Researcher: The target is the ribonuclease P protein component from Micromonosporaceae: MLAAGQRLRRREDFAATIRNGRRAGRGALVVHYMQSVEARTEPAPRAGFVVSKAVGNAVVRNVVKRRLRHLVRPRLADLPAGSVLVVRALPDAASQRYDILESDLDQALAAVQRPRNRGGRR

The starting binder is a nanobody: EVQLVESGGGLVQPGGSLRLSCTASGMIDIILDMGWYRQAPGNQRELAATIYDGAPPSYADSVKGRFTISRDKNTVYLQMNSLKPEDTAVYYCHLEELTAADESEDYWGQGTQVTVSS

Where does it sit?

Modeller: On a face of helices, strands and loops, rich in arginine and lysine. Numbering runs sequentially along each chain, without an antibody scheme. CDR1 meets the target's R11, I18, R19 and R88; CDR2 lies by its R23, G25, L90 and P91; and CDR3 reaches its F14, S52, K53 and K65. All structures here, and all judgments of whether a swap strengthens or weakens binding, are computed rather than measured.

Researcher: Call the best design so far the parent. Does the E96M variant bind more tightly than the parent?

Modeller: No, it is predicted to bind less tightly. In CDR3, E96 hydrogen-bonds to the target's S52 and the backbone of its K53. Methionine cannot make comparable bonds, which may explain the loss, but the variant's placement is too uncertain to read new contacts.

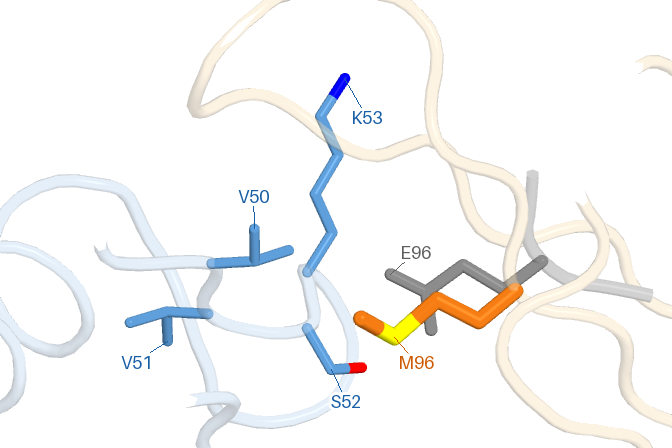
E96M beside target residues V50 to K53, with the old side chain gray, the new one orange and the target's residues blue. Here and below, any dashes link polar atoms that lie close in one sampled model; only those that persist from model to model count as bonds in the text.

Researcher: Does D29Q, in CDR1, reduce binding?

Modeller: Yes, it reduces predicted binding. D29 forms salt bridges with the target's R11 and R19. Glutamine is polar but neutral, so the missing charge is a likely cause, though this variant also lacks a reliable modelled position.

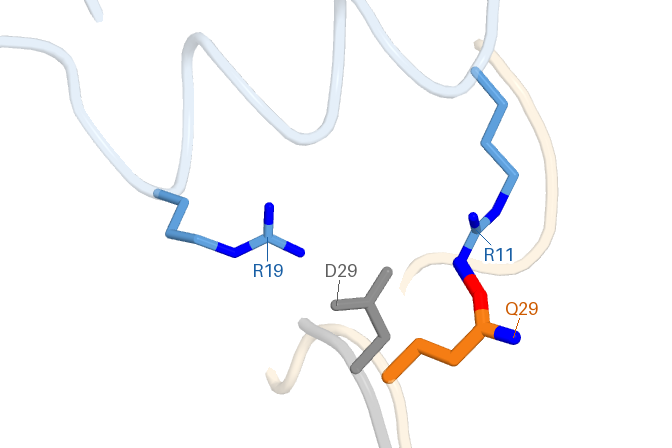
D29Q with the target's R11 and R19.

Researcher: Does the D102E variant lose or gain affinity?

Modeller: It gains predicted affinity and becomes the parent. In CDR3, D102 rests against the target's F14 and pairs with its K65. Glutamate keeps those contacts, adds a salt bridge to the target's R69, and both touches its F49 and hydrogen-bonds to that residue's backbone. An extra methylene seems to bring the same charge within reach of more partners.

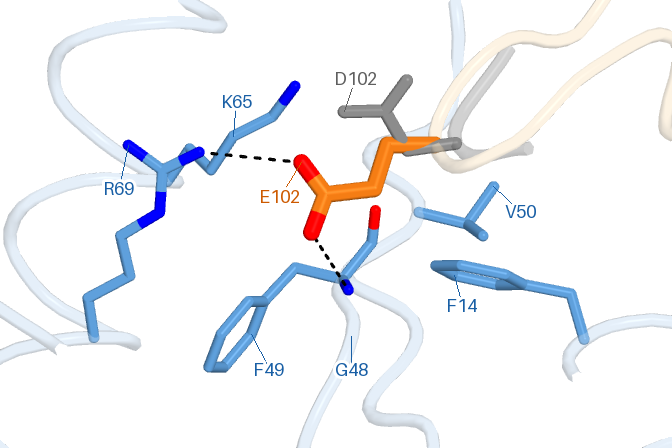
D102E among the target's F14, F49, K65 and R69.

Researcher: Describe the change in predicted affinity from A55G, in CDR2.

Modeller: Predicted affinity falls sharply. A55 only grazes the target's V30 and L90, and glycine has no lasting contact. Elsewhere, contacts shuffle: the binder's I30 leaves the target's I18, and its Y52 trades the target's P91 for R23. So small a direct contact hardly explains the fall; glycine may loosen the loop.

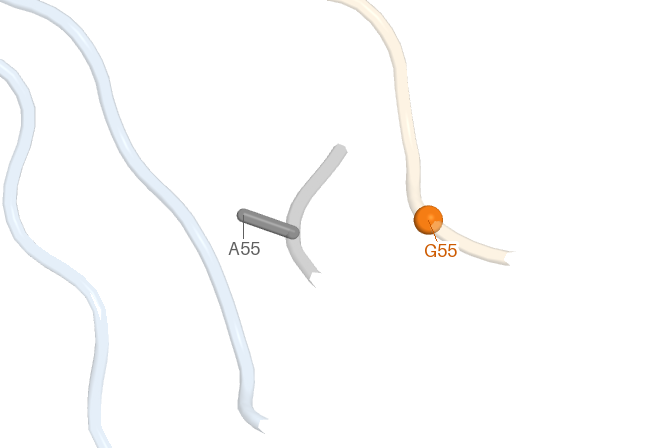
A55G, with the old binder laid onto the new pose and no target residue close enough to draw.

Researcher: Does the D53R variant bind more tightly than the parent?

Modeller: No, far less tightly in the prediction. D53 in CDR2 forms a salt bridge with the target's R23, whereas arginine merely brushes its R19. The binder's L32 also loses its backbone hydrogen bond to the target's R88. A long, positive side chain probably fits poorly among these arginines.

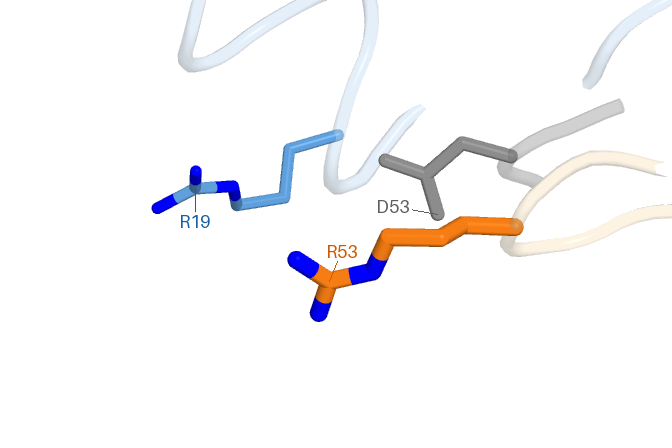
D53R near the target's R19, with the old binder laid onto the new pose.

Researcher: Do D33F and E102P together reduce binding?

Modeller: Yes, modelled binding weakens. In this parent, CDR1's D33 only skims the target's R88, and phenylalanine lies against its S52 instead. Proline at binder position 102 retains the target's F14 but gives up F49, K65 and R69. Those lost contacts are a plausible cause, although neither swap is tested alone.

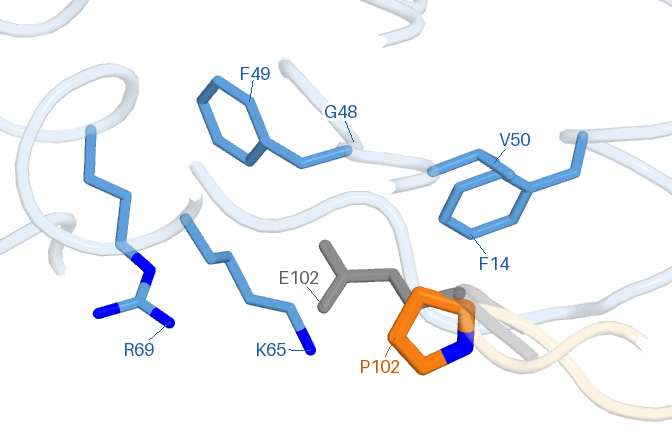
E102P with the target's F14, F49, K65 and R69.

Researcher: Does the G54E variant lose or gain affinity?

Modeller: It loses a great deal of predicted affinity. G54 in CDR2 hydrogen-bonds to the target's G25, backbone to backbone. Glutamate loses that bond and scarcely reaches the target's R19. The binder shifts, breaking the links from its D29 to the target's R19 and from its L32 backbone to the target's R88. Even on a basic surface, an acid apparently needs room.

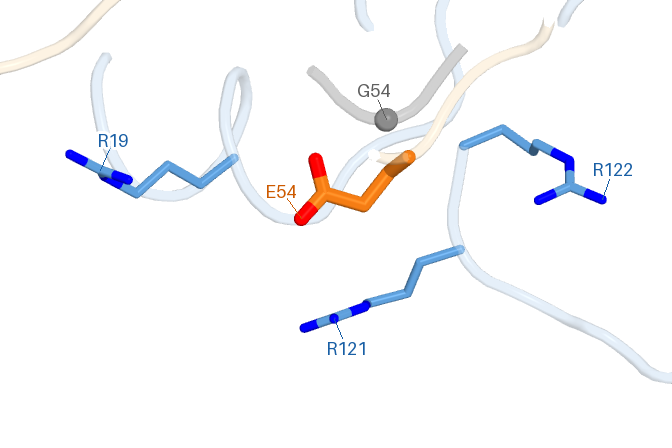
G54E with the target's R19, R121 and R122, and the old binder laid onto the new pose.

Researcher: How does predicted affinity change with D106N?

Modeller: Predicted affinity falls. D106 in CDR3 lies against the target's K53, while asparagine hydrogen-bonds to its S52. The binder's E102 also exchanges the target's R69 for R7. The side chains are similar in size, so losing negative charge near the lysine may matter more than the new bond.

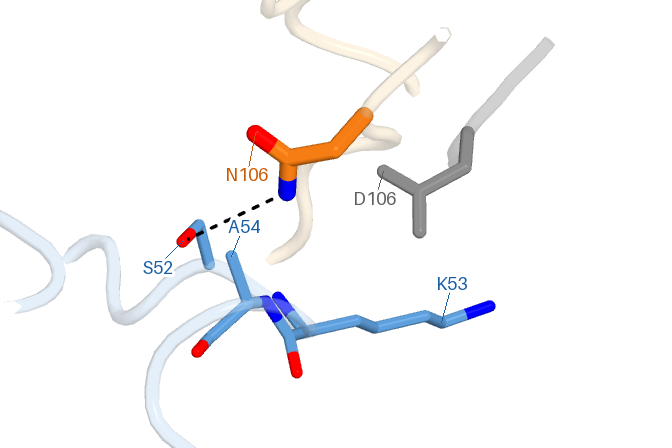
D106N beside the target's S52, K53 and A54.

Researcher: Does the L98R variant bind more tightly than the parent?

Modeller: No, it is expected to bind less tightly. L98 in CDR3 nestles against the target's helical F14 and A15, and its backbone hydrogen-bonds to the target's R11. Arginine touches F14 and V50 there but loses A15 and the bond. The binder also shifts, and its D29 and I30 leave the target's R19. This nonpolar patch seems better suited to leucine.

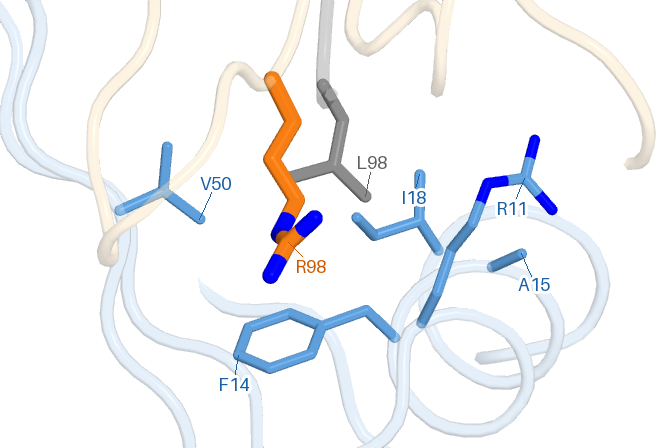
L98R among the target's R11, F14, A15 and V50.

Researcher: Do D53T and D106E together reduce binding?

Modeller: No, they increase predicted binding, and both enter the parent. Threonine at binder position 53 gives up the salt bridge to the target's R23, while its backbone hydrogen-bonds to the target's R88. The binder's E106 lies against the target's K53 as aspartate did, with the same charge. Neither swap can be credited alone, but the R23 bridge appears dispensable here.

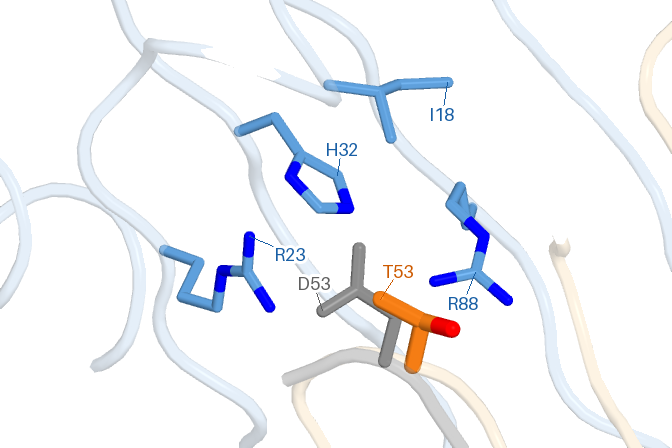
D53T with the target's I18, R23, H32 and R88.

Researcher: On this parent, does A55G lose or gain affinity?

Modeller: It again loses heavily in predicted affinity. Alanine's light contact with the target's V30 and L90 gives way to a faint one with its R23. The binder's T53 loses its backbone bond to the target's R88, although its D33 gains a salt bridge there. This too is consistent with alanine steadying CDR2.

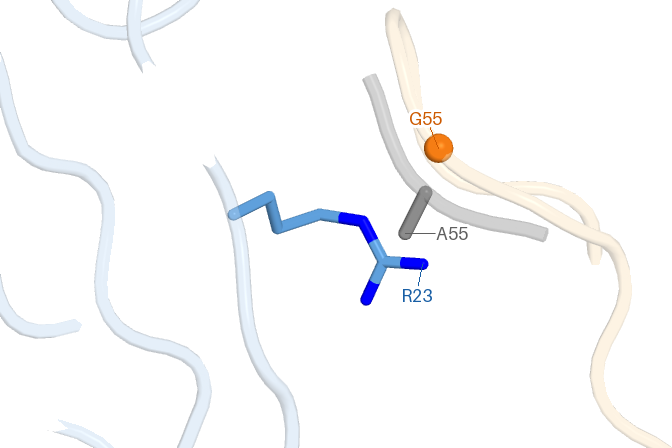
A55G near the target's R23, with the old binder laid onto the new pose.

Researcher: Describe the change in predicted affinity from S58K.

Modeller: Predicted affinity rises, and this variant becomes the parent. S58 in CDR2 has no persistent contact with the target, but lysine forms a salt bridge with the target's helical D92. Positive charge can apparently help on this largely basic face when it reaches an acidic partner.

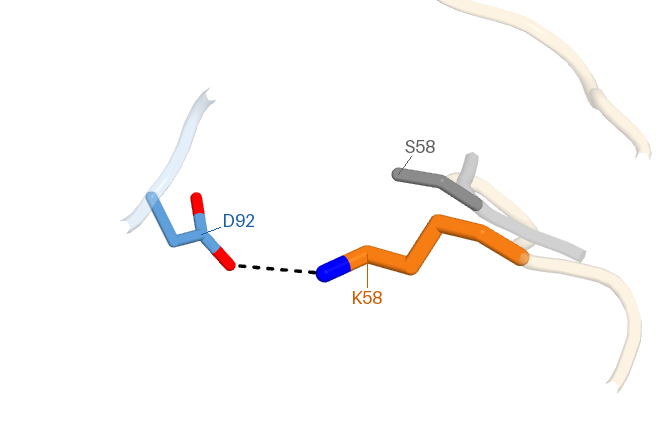
S58K with the target's D92.

Researcher: Does the L98T variant bind more tightly than the parent?

Modeller: No, the prediction is for much weaker binding. Threonine loses leucine's contact with the target's A15 and the backbone bond to its R11, and hardly reaches its F14. The binder's E102 also loses the target's F14 and K65. Taken with the arginine result, this suggests the position needs nonpolar bulk, perhaps partly to seat the rest of CDR3.

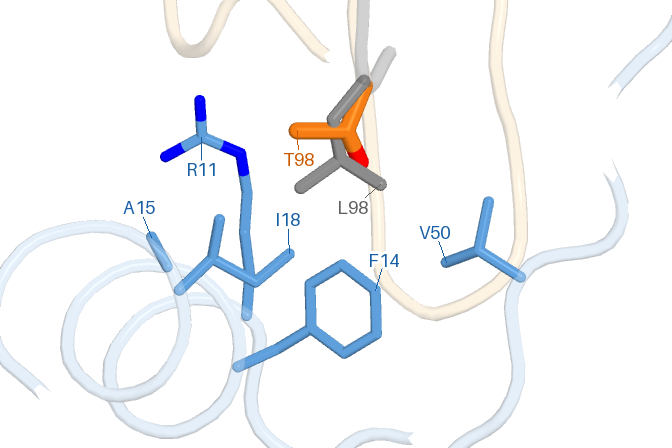
L98T among the target's R11, F14, A15 and I18.

Researcher: Do Y52F and E103Y together reduce binding?

Modeller: Yes, they reduce computed binding. In CDR2, phenylalanine at position 52 leans on the target's L90 and P91 just as tyrosine does. In CDR3, neither residue at position 103 keeps contact with the target. The contacts do not explain the loss, and the effects of removing a hydroxyl and a charge cannot be separated.

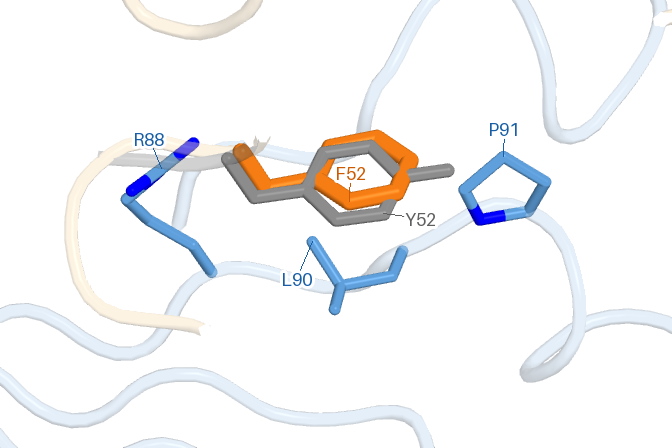
Y52F beside the target's R88, L90 and P91.

Researcher: Does the variant with G54A and E106Q lose or gain affinity?

Modeller: It suffers a large predicted loss. Alanine at binder position 54 touches the target's R23 but lacks glycine's backbone bond to its G25. The binder's Q106 still meets the target's K53, now without a charge. Either swap, or both, could be responsible.

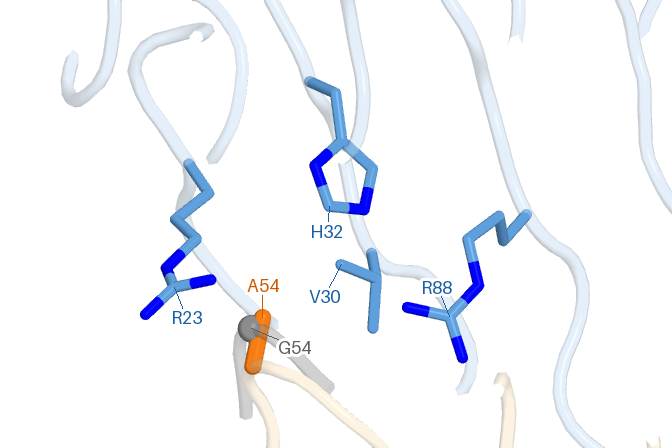
G54A with the target's R23, V30, H32 and R88.

Researcher: What happens to predicted affinity with A55W?

Modeller: Predicted affinity falls steeply. Alanine just brushes the target's G25 and V30 in this parent, while tryptophan presses against both and against its A24. However, the binder's G54 loses its backbone bond to G25. The bulky ring probably disturbs that close approach, so alanine seems to offer a useful middle size, shaping the loop without crowding it.

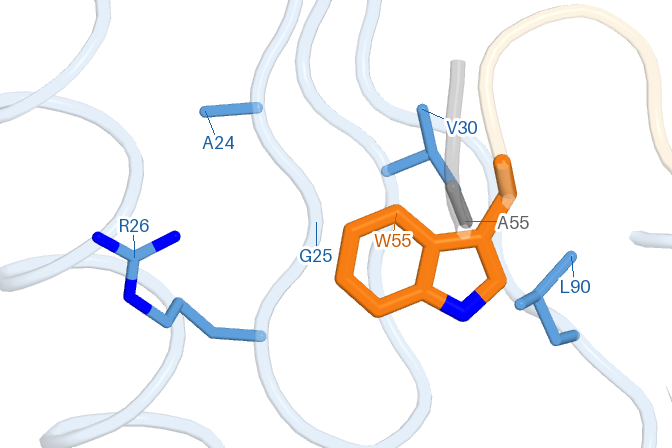
A55W beside the target's A24, G25 and V30.

Researcher: Does the E106N variant bind more tightly than the parent?

Modeller: No, it is modelled to bind far less tightly. Both side chains lie against the target's K53, so the contacts alone do not explain it. Every variant with a neutral amide here fares worse, which suggests that negative charge helps even without a defined salt bridge.

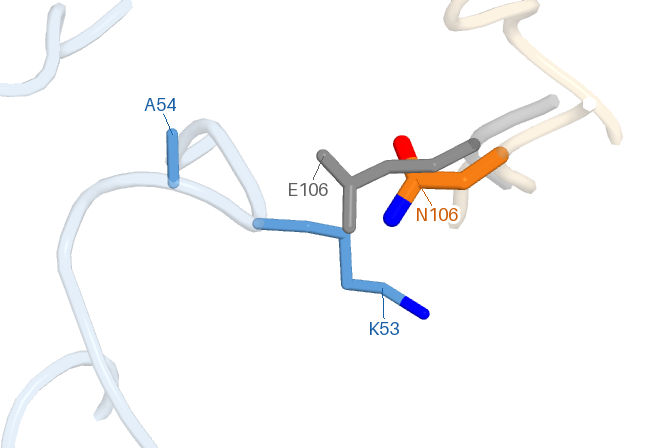
E106N beside the target's K53 and A54.

Researcher: Which design comes out best overall?

Modeller: The one carrying D53T, S58K, D102E and D106E. It is predicted to bind far better than the start, with a confidently modelled interface: EVQLVESGGGLVQPGGSLRLSCTASGMIDIILDMGWYRQAPGNQRELAATIYTGAPPKYADSVKGRFTISRDKNTVYLQMNSLKPEDTAVYYCHLEELTAAEESEEYWGQGTQVTVSS

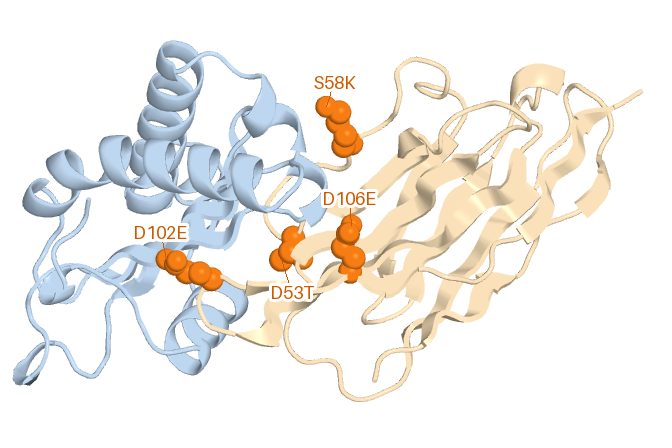
The whole final complex, with the target pale blue, the binder pale orange and the side chains that differ from the start as orange spheres.

Researcher: What does this target want from a binder?

Modeller: The predictions favor well-placed acids: D29 facing the target's R11 and R19, E96 at its S52 and K53, E102 reaching its K65 and R69, and an acid at binder position 106 beside its K53. They also favor the binder's K58 opposite the target's D92.

Nonpolar contact comes from the binder's L98 on the target's F14 and A15, its I30 by the target's I18, and its Y52 on the target's L90 and P91, though I30 is never varied. In CDR2, the preferred design has T53 bonding through its backbone to the target's R88, G54 meeting the target's G25, and a small A55.

The predictions argue against neutralizing those acids, putting arginine at binder position 53, replacing L98 with a polar or charged residue, giving position 54 a side chain, or making position 55 either glycine or bulky.